# Fitting a helical minibinder to an arginine-rich surface

The surface this minibinder covers has two parts: a helix studded with arginines, and a neighbouring patch of small hydrophobic and polar side chains, mostly in loops. It belongs to nicotinic acid mononucleotide adenylyltransferase from Crateriforma, and the 68-residue binder lay across it with two helices. All structures and binding outcomes here are computed predictions, with no experiments behind them.

Target: MLIQGQYQSGSLVFPGSFNPVHDGHLAMADVASRRYAVTVQPEISIANVDKPDIDDADLRRRLARVQRIGIPLVTRAARFLEKAACFPGCRFIIGADTALRLNDPAYANHCPRQRDDCIAKIQRHGCRFVVFGRLIGHTFQDATTLPLCQNLLAICDLVPESDFRIDISSTQLRSTRPDQSPP

Starting binder: MSKELREAIEEEIENLRSLIRKYERMLSKAGKAGGSKAELDLLFMIIRELSEKPSALAEILVEDEEEQ

The two are predicted to dock like this:
């Protein structure tokens, strides 16, 4: 369920906690935006927020900061099949970790049929994924090498390392800092 | 801060969001029409720079609420 914000049809939707927004988020949004010549809307889900001791100010601060990426969306949609119903026709910006979780039946009640049903539902909403690689230590894991099942791969646009390259990146995209989180 | 100032800041954020949406629509249209790299880069730059202001203003509002 979309709680706040106005979805712009066909835009890129960038789910995340954004606590905080870092240069990796900005770099992924920039590359994706240029690749498709559309803007990015960051999305924060509150579906799993069950702690009143996380004050509203912390969430509002995250929402203020994500405006650096674009005009934000707030949902009560924890799963991508739920997000896809909120954002028909969008491209979701995701990293390698998220793509692998979508592919793994362990995250669908250990049931490959339920995993496949979720993927089919996302596809029926007209949604796709834009998948970025990640830095593991000093080694970049290229999105094109991810072992994704055929039905998930069919709705993924895999961003190769060459498109996520130094000549279009800020100094942060070189990811030479050992403790820096990947984009 | 005064209620009047807070409301003015909230209005300014909304005005900036409206302006950003205008340029976002221009970016989308130019991208579909095969706009030049220079035109697309300019639109992207404008949107990125405009987006910094509402973020900063919104953080000020959050900080003020915490002090109240």
């Amino acid at each position: 369920m979309l709680i706040q914000g106005q979805y712009q049809s066909g835009s890129l939707v960038f789910p995340g906690s954004f606590n905080p927004v870092h240069d990796g988020h900005l770099a992924m949004a920039d590359v994706a935006s240029r690749r498709y010549a559309v803007t990015v809307q960051p999305e924060i889900s509150i579906a799993n927020v069950d702690k009143p001791d996380i004050d509203d100010a912390d969430l509002r601060r995250r929402l203020a900061r994500v405006q650096r990426i674009g005009i934000p969306l707030v949902t009560r949609a924890a799963r991508f099949l739920e997000k896809a119903a909120c954002f028909p026709g969008c491209r979701f910006i995701i990293g390698a970790d998220t793509a692998l979780r979508l592919n793994d039946p362990a995250y669908a009640n250990h049931c490959p049929r339920q995993r496949d049903d979720c993927i089919a539902k996302i596809q029926r909403h007209g949604c796709r994924f834009v998948v970025f690689g990640r830095l593991i230590g000093h080694t970049f894991q290229d999105a094109t090498t991810l072992p994704l099942c055929q039905n998930l791969l069919a709705i993924c646009d895999l961003v190769p390392e060459s498109d996520f390259r130094i000549d279009i990146s800020s100094t942060q995209l070189r990811s030479t800092r050992p403790d820096q989180s990947p984009p | 801060m005064s209620k009047e100032l807070r409301e003015a800041i909230e209005e300014e954020i909304e005005n900036l969001r409206s302006l950003i949406r205008k340029y976002e629509r221009m970016l989308s249209k130019a991208g579909k029409a095969g706009g030049s790299k220079a035109e697309l880069d300019l639109l992207f730059m404008i949107i990125r720079e405009l987006s910094e202001k509402p973020s900063a203003l919104a953080e000020i509002l959050v900080e003020d609420e915490e002090e109240q």

Each trial mutated the best design so far, called the parent.

## Trial 1: E24→S

In the binder's first helix, E24 hydrogen-bonded to target Q8 and rested against target T39. With E24→S, predicted binding was far tighter, and this became the parent. S24 hydrogen-bonded to T39, binder I47 reached T39 too, and binder R17 and I20 settled against target I71. The shorter side chain may have let the helices sit closer.

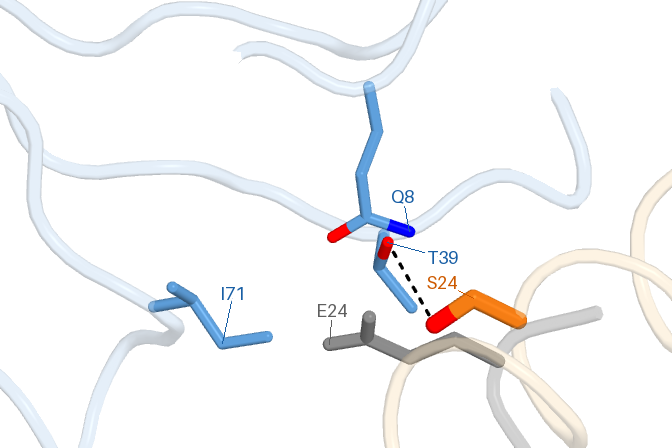
E24→S beside target Q8, T39 and I71, with the old side chain gray, the new one orange and target residues blue. These views use one predicted model apiece and draw its polar contacts as dashes; the text follows the consensus of the predictions, so the two can differ.

## Trial 2: R17→L and E52→K

Binder R17 hydrogen-bonded to target Q67 and leaned on I71, while E52, in the binder's second helix, grazed target R68. Predicted affinity after these mutations turned out far lower. No reliable pose emerged. Losing the hydrogen bond or placing a positive charge near R68 could each have hurt.

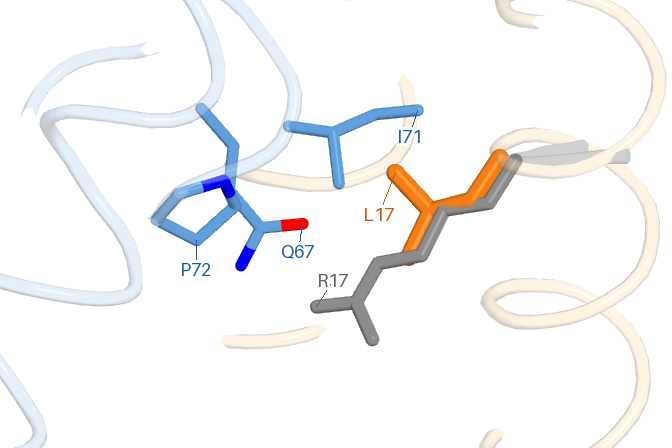
R17→L, overlaid on the parent's pose, near target Q67, I71 and P72.

## Trial 3: R17→D and E59→Q

This pair replaced R17, the partner of target Q67, and E59, which formed a salt bridge with target R65. It probably left the binder holding far less tightly, according to the prediction. The pose was uncertain, but aspartate lacks arginine's reach, and neutral glutamine cannot form a salt bridge.

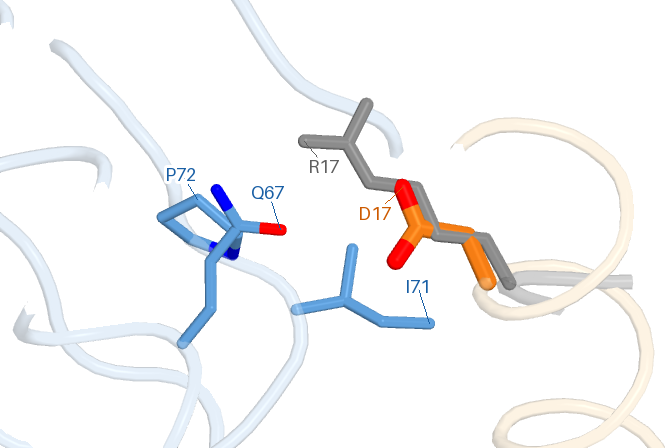
R17→D, overlaid on the parent's pose, near target Q67, I71 and P72.

## Trial 4: S28→V

Binder S28, in the first helix, only brushed target A37 and V38. With valine there, the complex was expected to be far less stable. V28 made no lasting contact, the binder shifted, and its E65 lost a salt bridge to target R60. The local contacts do not explain the shift.

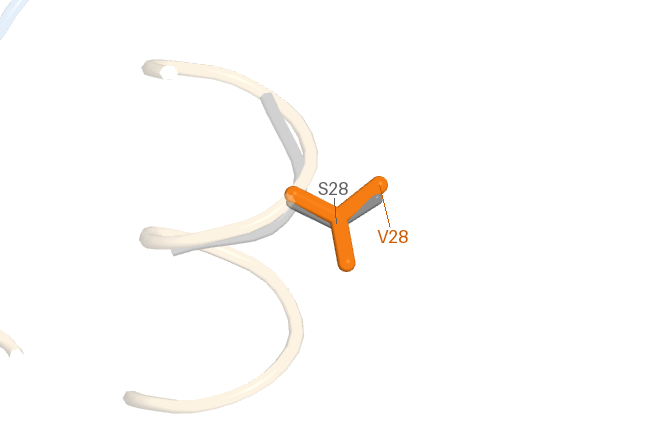
S28→V, with the parent overlaid on the new pose and no target residue near enough to draw.

## Trial 5: R17→K and S55→N

Both old residues touched target Q67; binder S55 also lay against target R68 and hydrogen-bonded to the backbone of A64. The computed verdict was a large loss. The binder could not be placed reliably. Lysine preserved the charge, so perhaps arginine's shape mattered, or asparagine crowded the target backbone.

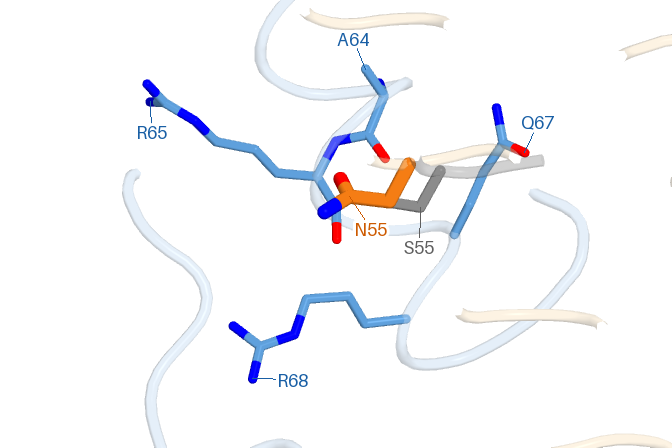
S55→N beside target A64, R65, Q67 and R68.

## Trial 6: V62→E

Binder V62, late in the second helix, nestled against target R60 and R61. After V62→E, the modelled interface was far less stable. E62 kept both contacts and added a salt bridge to R60, but binder E59 lost its bridge to target R65. A hydrophobic side chain may better suit these arginines' aliphatic stems.

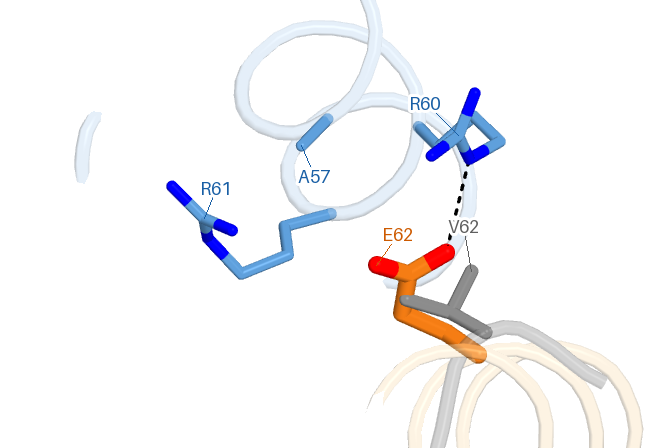
V62→E beside target A57, R60 and R61.

## Trial 7: E52→F and P54→A

Binder E52 skimmed target R68, and binder P54 pressed against target Q67. The variant was predicted to bind more tightly, and became the parent. F52 packed against R68, while A54 hardly met Q67. Binder S51 gained contact with R68, binder E59 with target A64, and binder S55 hydrogen-bonded to target R65's backbone. Aromatic rings pair well with arginine, and removing proline may have steadied the helix; either could explain the gain.

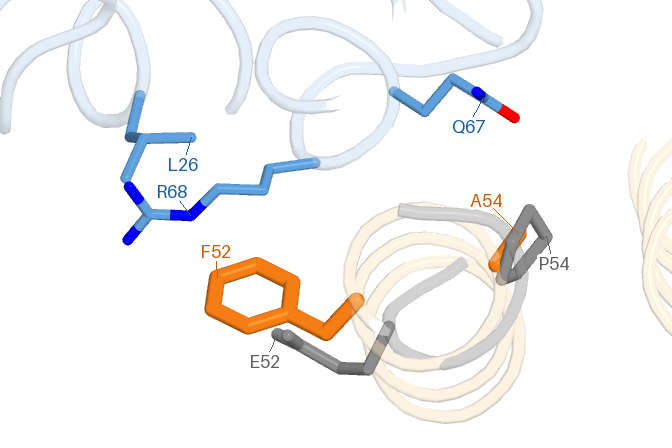
E52→F and P54→A with target L26, Q67 and R68.

## Trial 8: F44→L and S51→D

Binder F44 covered target S33 and R34, and binder S51 touched target R68. Computed affinity following these mutations was far lower, with no dependable pose. Leucine may have covered too little surface, or aspartate may have been costly to bury.

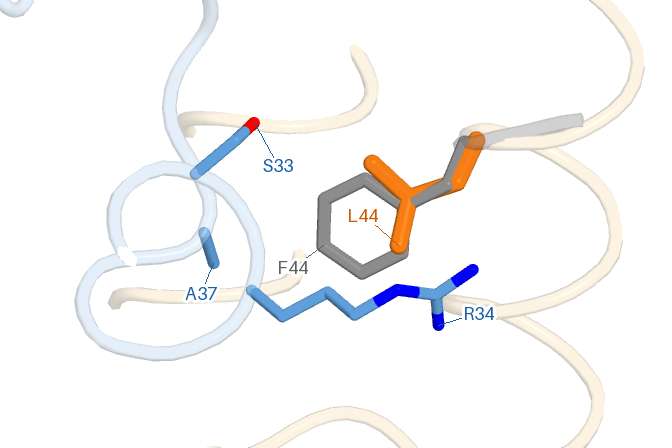
F44→L, overlaid on the parent's pose, near target S33, R34 and A37.

## Trial 9: S24→Q and S51→Q

Binder S24 hydrogen-bonded to target T39, while S51 sat against target R68. The two glutamines were predicted to leave the binder holding less tightly. Yet Q24 hydrogen-bonded to target Q8 and T39, and Q51 reached target G70 and bonded to the backbone of I69. These added contacts do not explain the loss, though immobilizing long polar side chains has a cost.

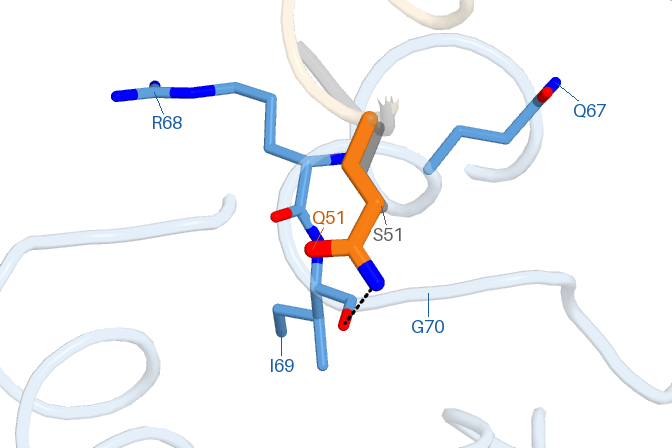
S51→Q beside target Q67, R68, I69 and G70.

## Trial 10: S51→V and E66→A

Binder S51 touched target R68, and E66, near the binder's end, formed a salt bridge with target R61. With both replaced, the complex was expected to be far less stable. V51 met target R68 and G70, but A66 held nothing steadily. Binder R21 lost target I71, and binder S55 lost its bond to target R65's backbone, suggesting a wider loosening.

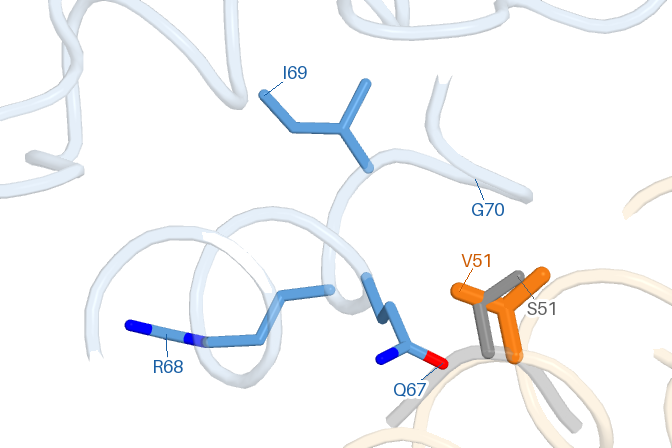
S51→V beside target Q67, R68, I69 and G70.

## Trial 11: S51→N and E66→F

The same binder positions, facing target R68 and R61, changed again. The predicted verdict was a gain, and both mutations were carried forward. N51 kept R68 and hydrogen-bonded to target Q67, which binder A54 now touched more firmly. F66 lay against target A57 and R61. Together these apparently outweighed the lost salt bridges, at position 66 and between binder R48 and target D30.

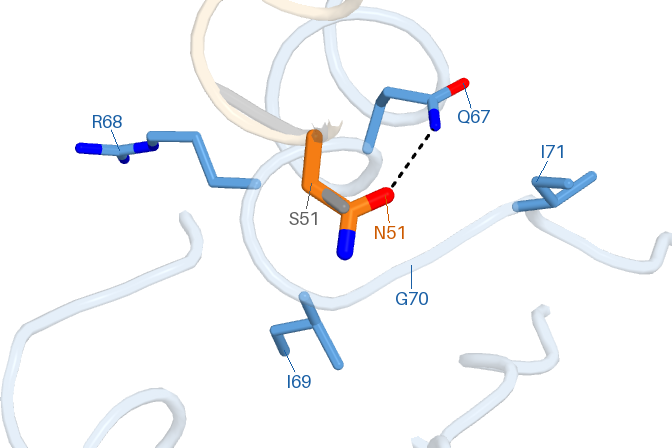
S51→N beside target Q67 through I71.

## Trial 12: R21→Y and N51→K

Binder R21 rested on target Q8 and I71, while N51 bonded to target Q67. The modelled interface after these mutations was less stable. Y21 kept only Q8, and K51 traded Q67 for hydrogen bonds to target T39 and the I69 backbone. Binder I47 and A54 lost their packing, perhaps displaced by the longer lysine.

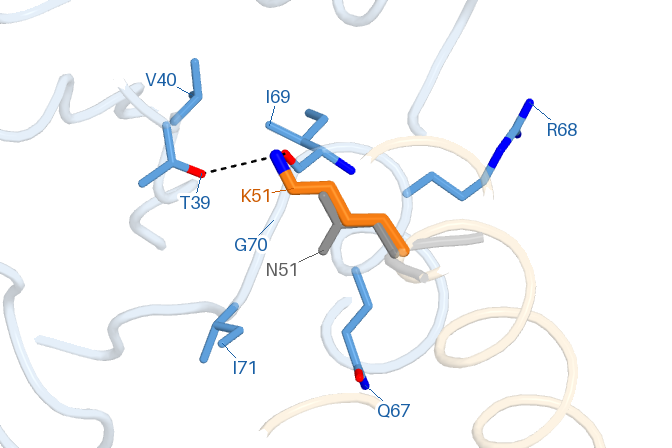
N51→K among target T39, V40 and Q67 through I71.

## Trial 13: R17→P and S24→Y

Binder R17 and S24 hydrogen-bonded to target Q67 and T39, respectively. By prediction, the pair probably left binding weaker. P17 scarcely reached target I71, and Y24 lay on target Q8 and T39 without a hydrogen bond. Binder N51 and A54 also let go of Q67. Proline may have distorted the helix, or tyrosine propped it away.

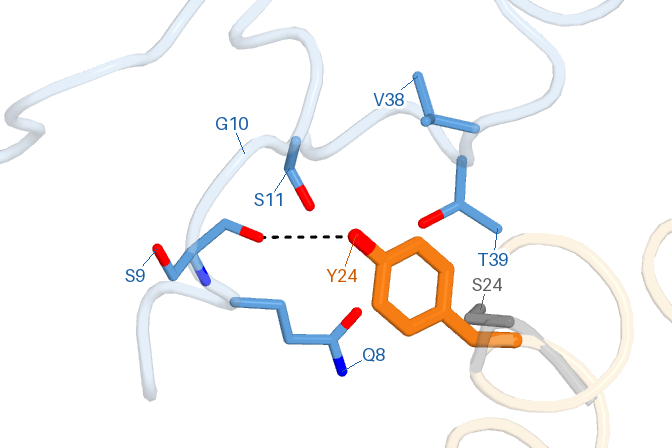
S24→Y near target Q8, V38 and T39.

## Trial 14: R17→S and A54→P

Binder R17 and A54 both contacted target Q67. With these mutations, predicted binding was far looser than the parent's. S17 only grazed target I71, P54 hardly reached Q67, and binder N51 lost its hydrogen bond. The weakened hold on Q67 is a plausible cause.

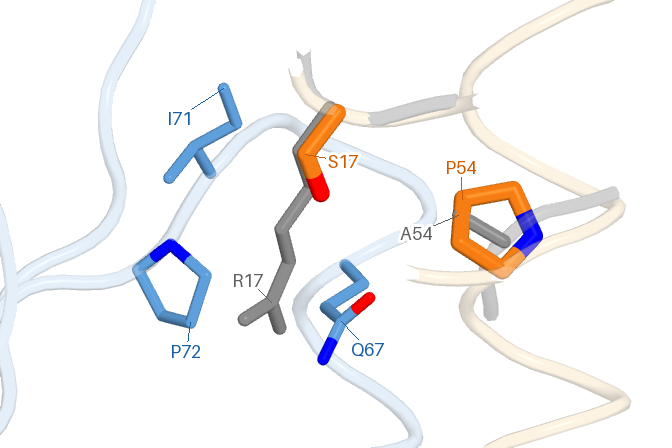
R17→S and A54→P with target Q67, I71 and P72.

## Trial 15: L27→F and S28→W

Binder L27 packed against target A37 and V38, which binder S28 brushed. Predicted affinity turned out about unchanged, so the parent stayed. Binder F44 and R48 picked up target D30, but the new rings merely repeated their predecessors' contacts, suggesting their bulk went unused.

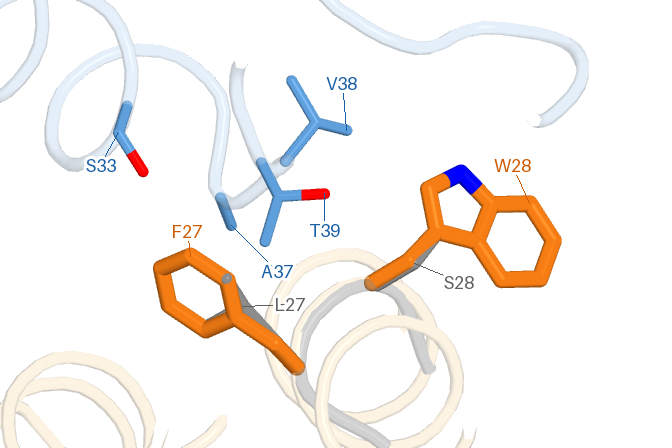
L27→F and S28→W with target S33, A37, V38 and T39.

## The resulting design

The best design came from trial 11, carrying E24→S, S51→N, E52→F, P54→A and E66→F. It was predicted to bind far better than the start, with a confidently modelled interface.

Final binder: MSKELREAIEEEIENLRSLIRKYSRMLSKAGKAGGSKAELDLLFMIIRELNFKASALAEILVEDEFEQ

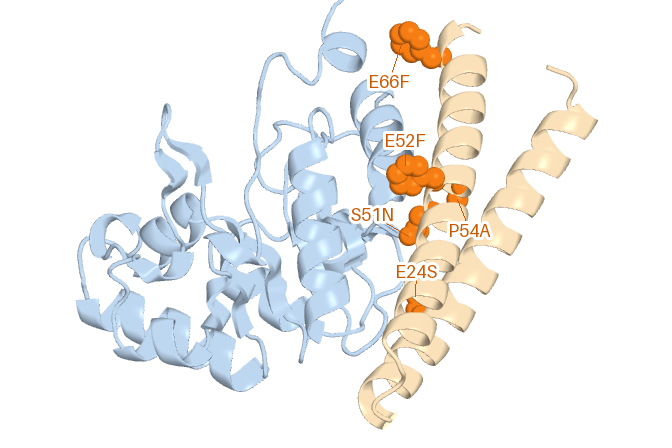
The final complex, with the target pale blue, the binder pale orange and side chains changed from the start as orange spheres.

## What this target wants

On the binder's first helix, the predictions favor a small hydrogen-bonding residue at 24, facing target T39; serine there was the only gain isolated to one mutation. They also favor R17, spanning target Q67 and I71. Every replacement lost, although each came with a second mutation.

On the second helix, they favor hydrophobic cover for the target's arginines: binder F44 on R34, F52 on R68, V62 on R60 and R61, and F66 on R61. Binder D41, E59 and E65 supply salt bridges, while compact N51, A54 and S55 fit around target Q67.

They disfavor glutamate at binder position 62 and valine at 28. Paired mutations also caution against proline at 17 or 54 and long side chains at 24 or 51. An extra salt bridge or hydrogen bond did not guarantee better predicted binding.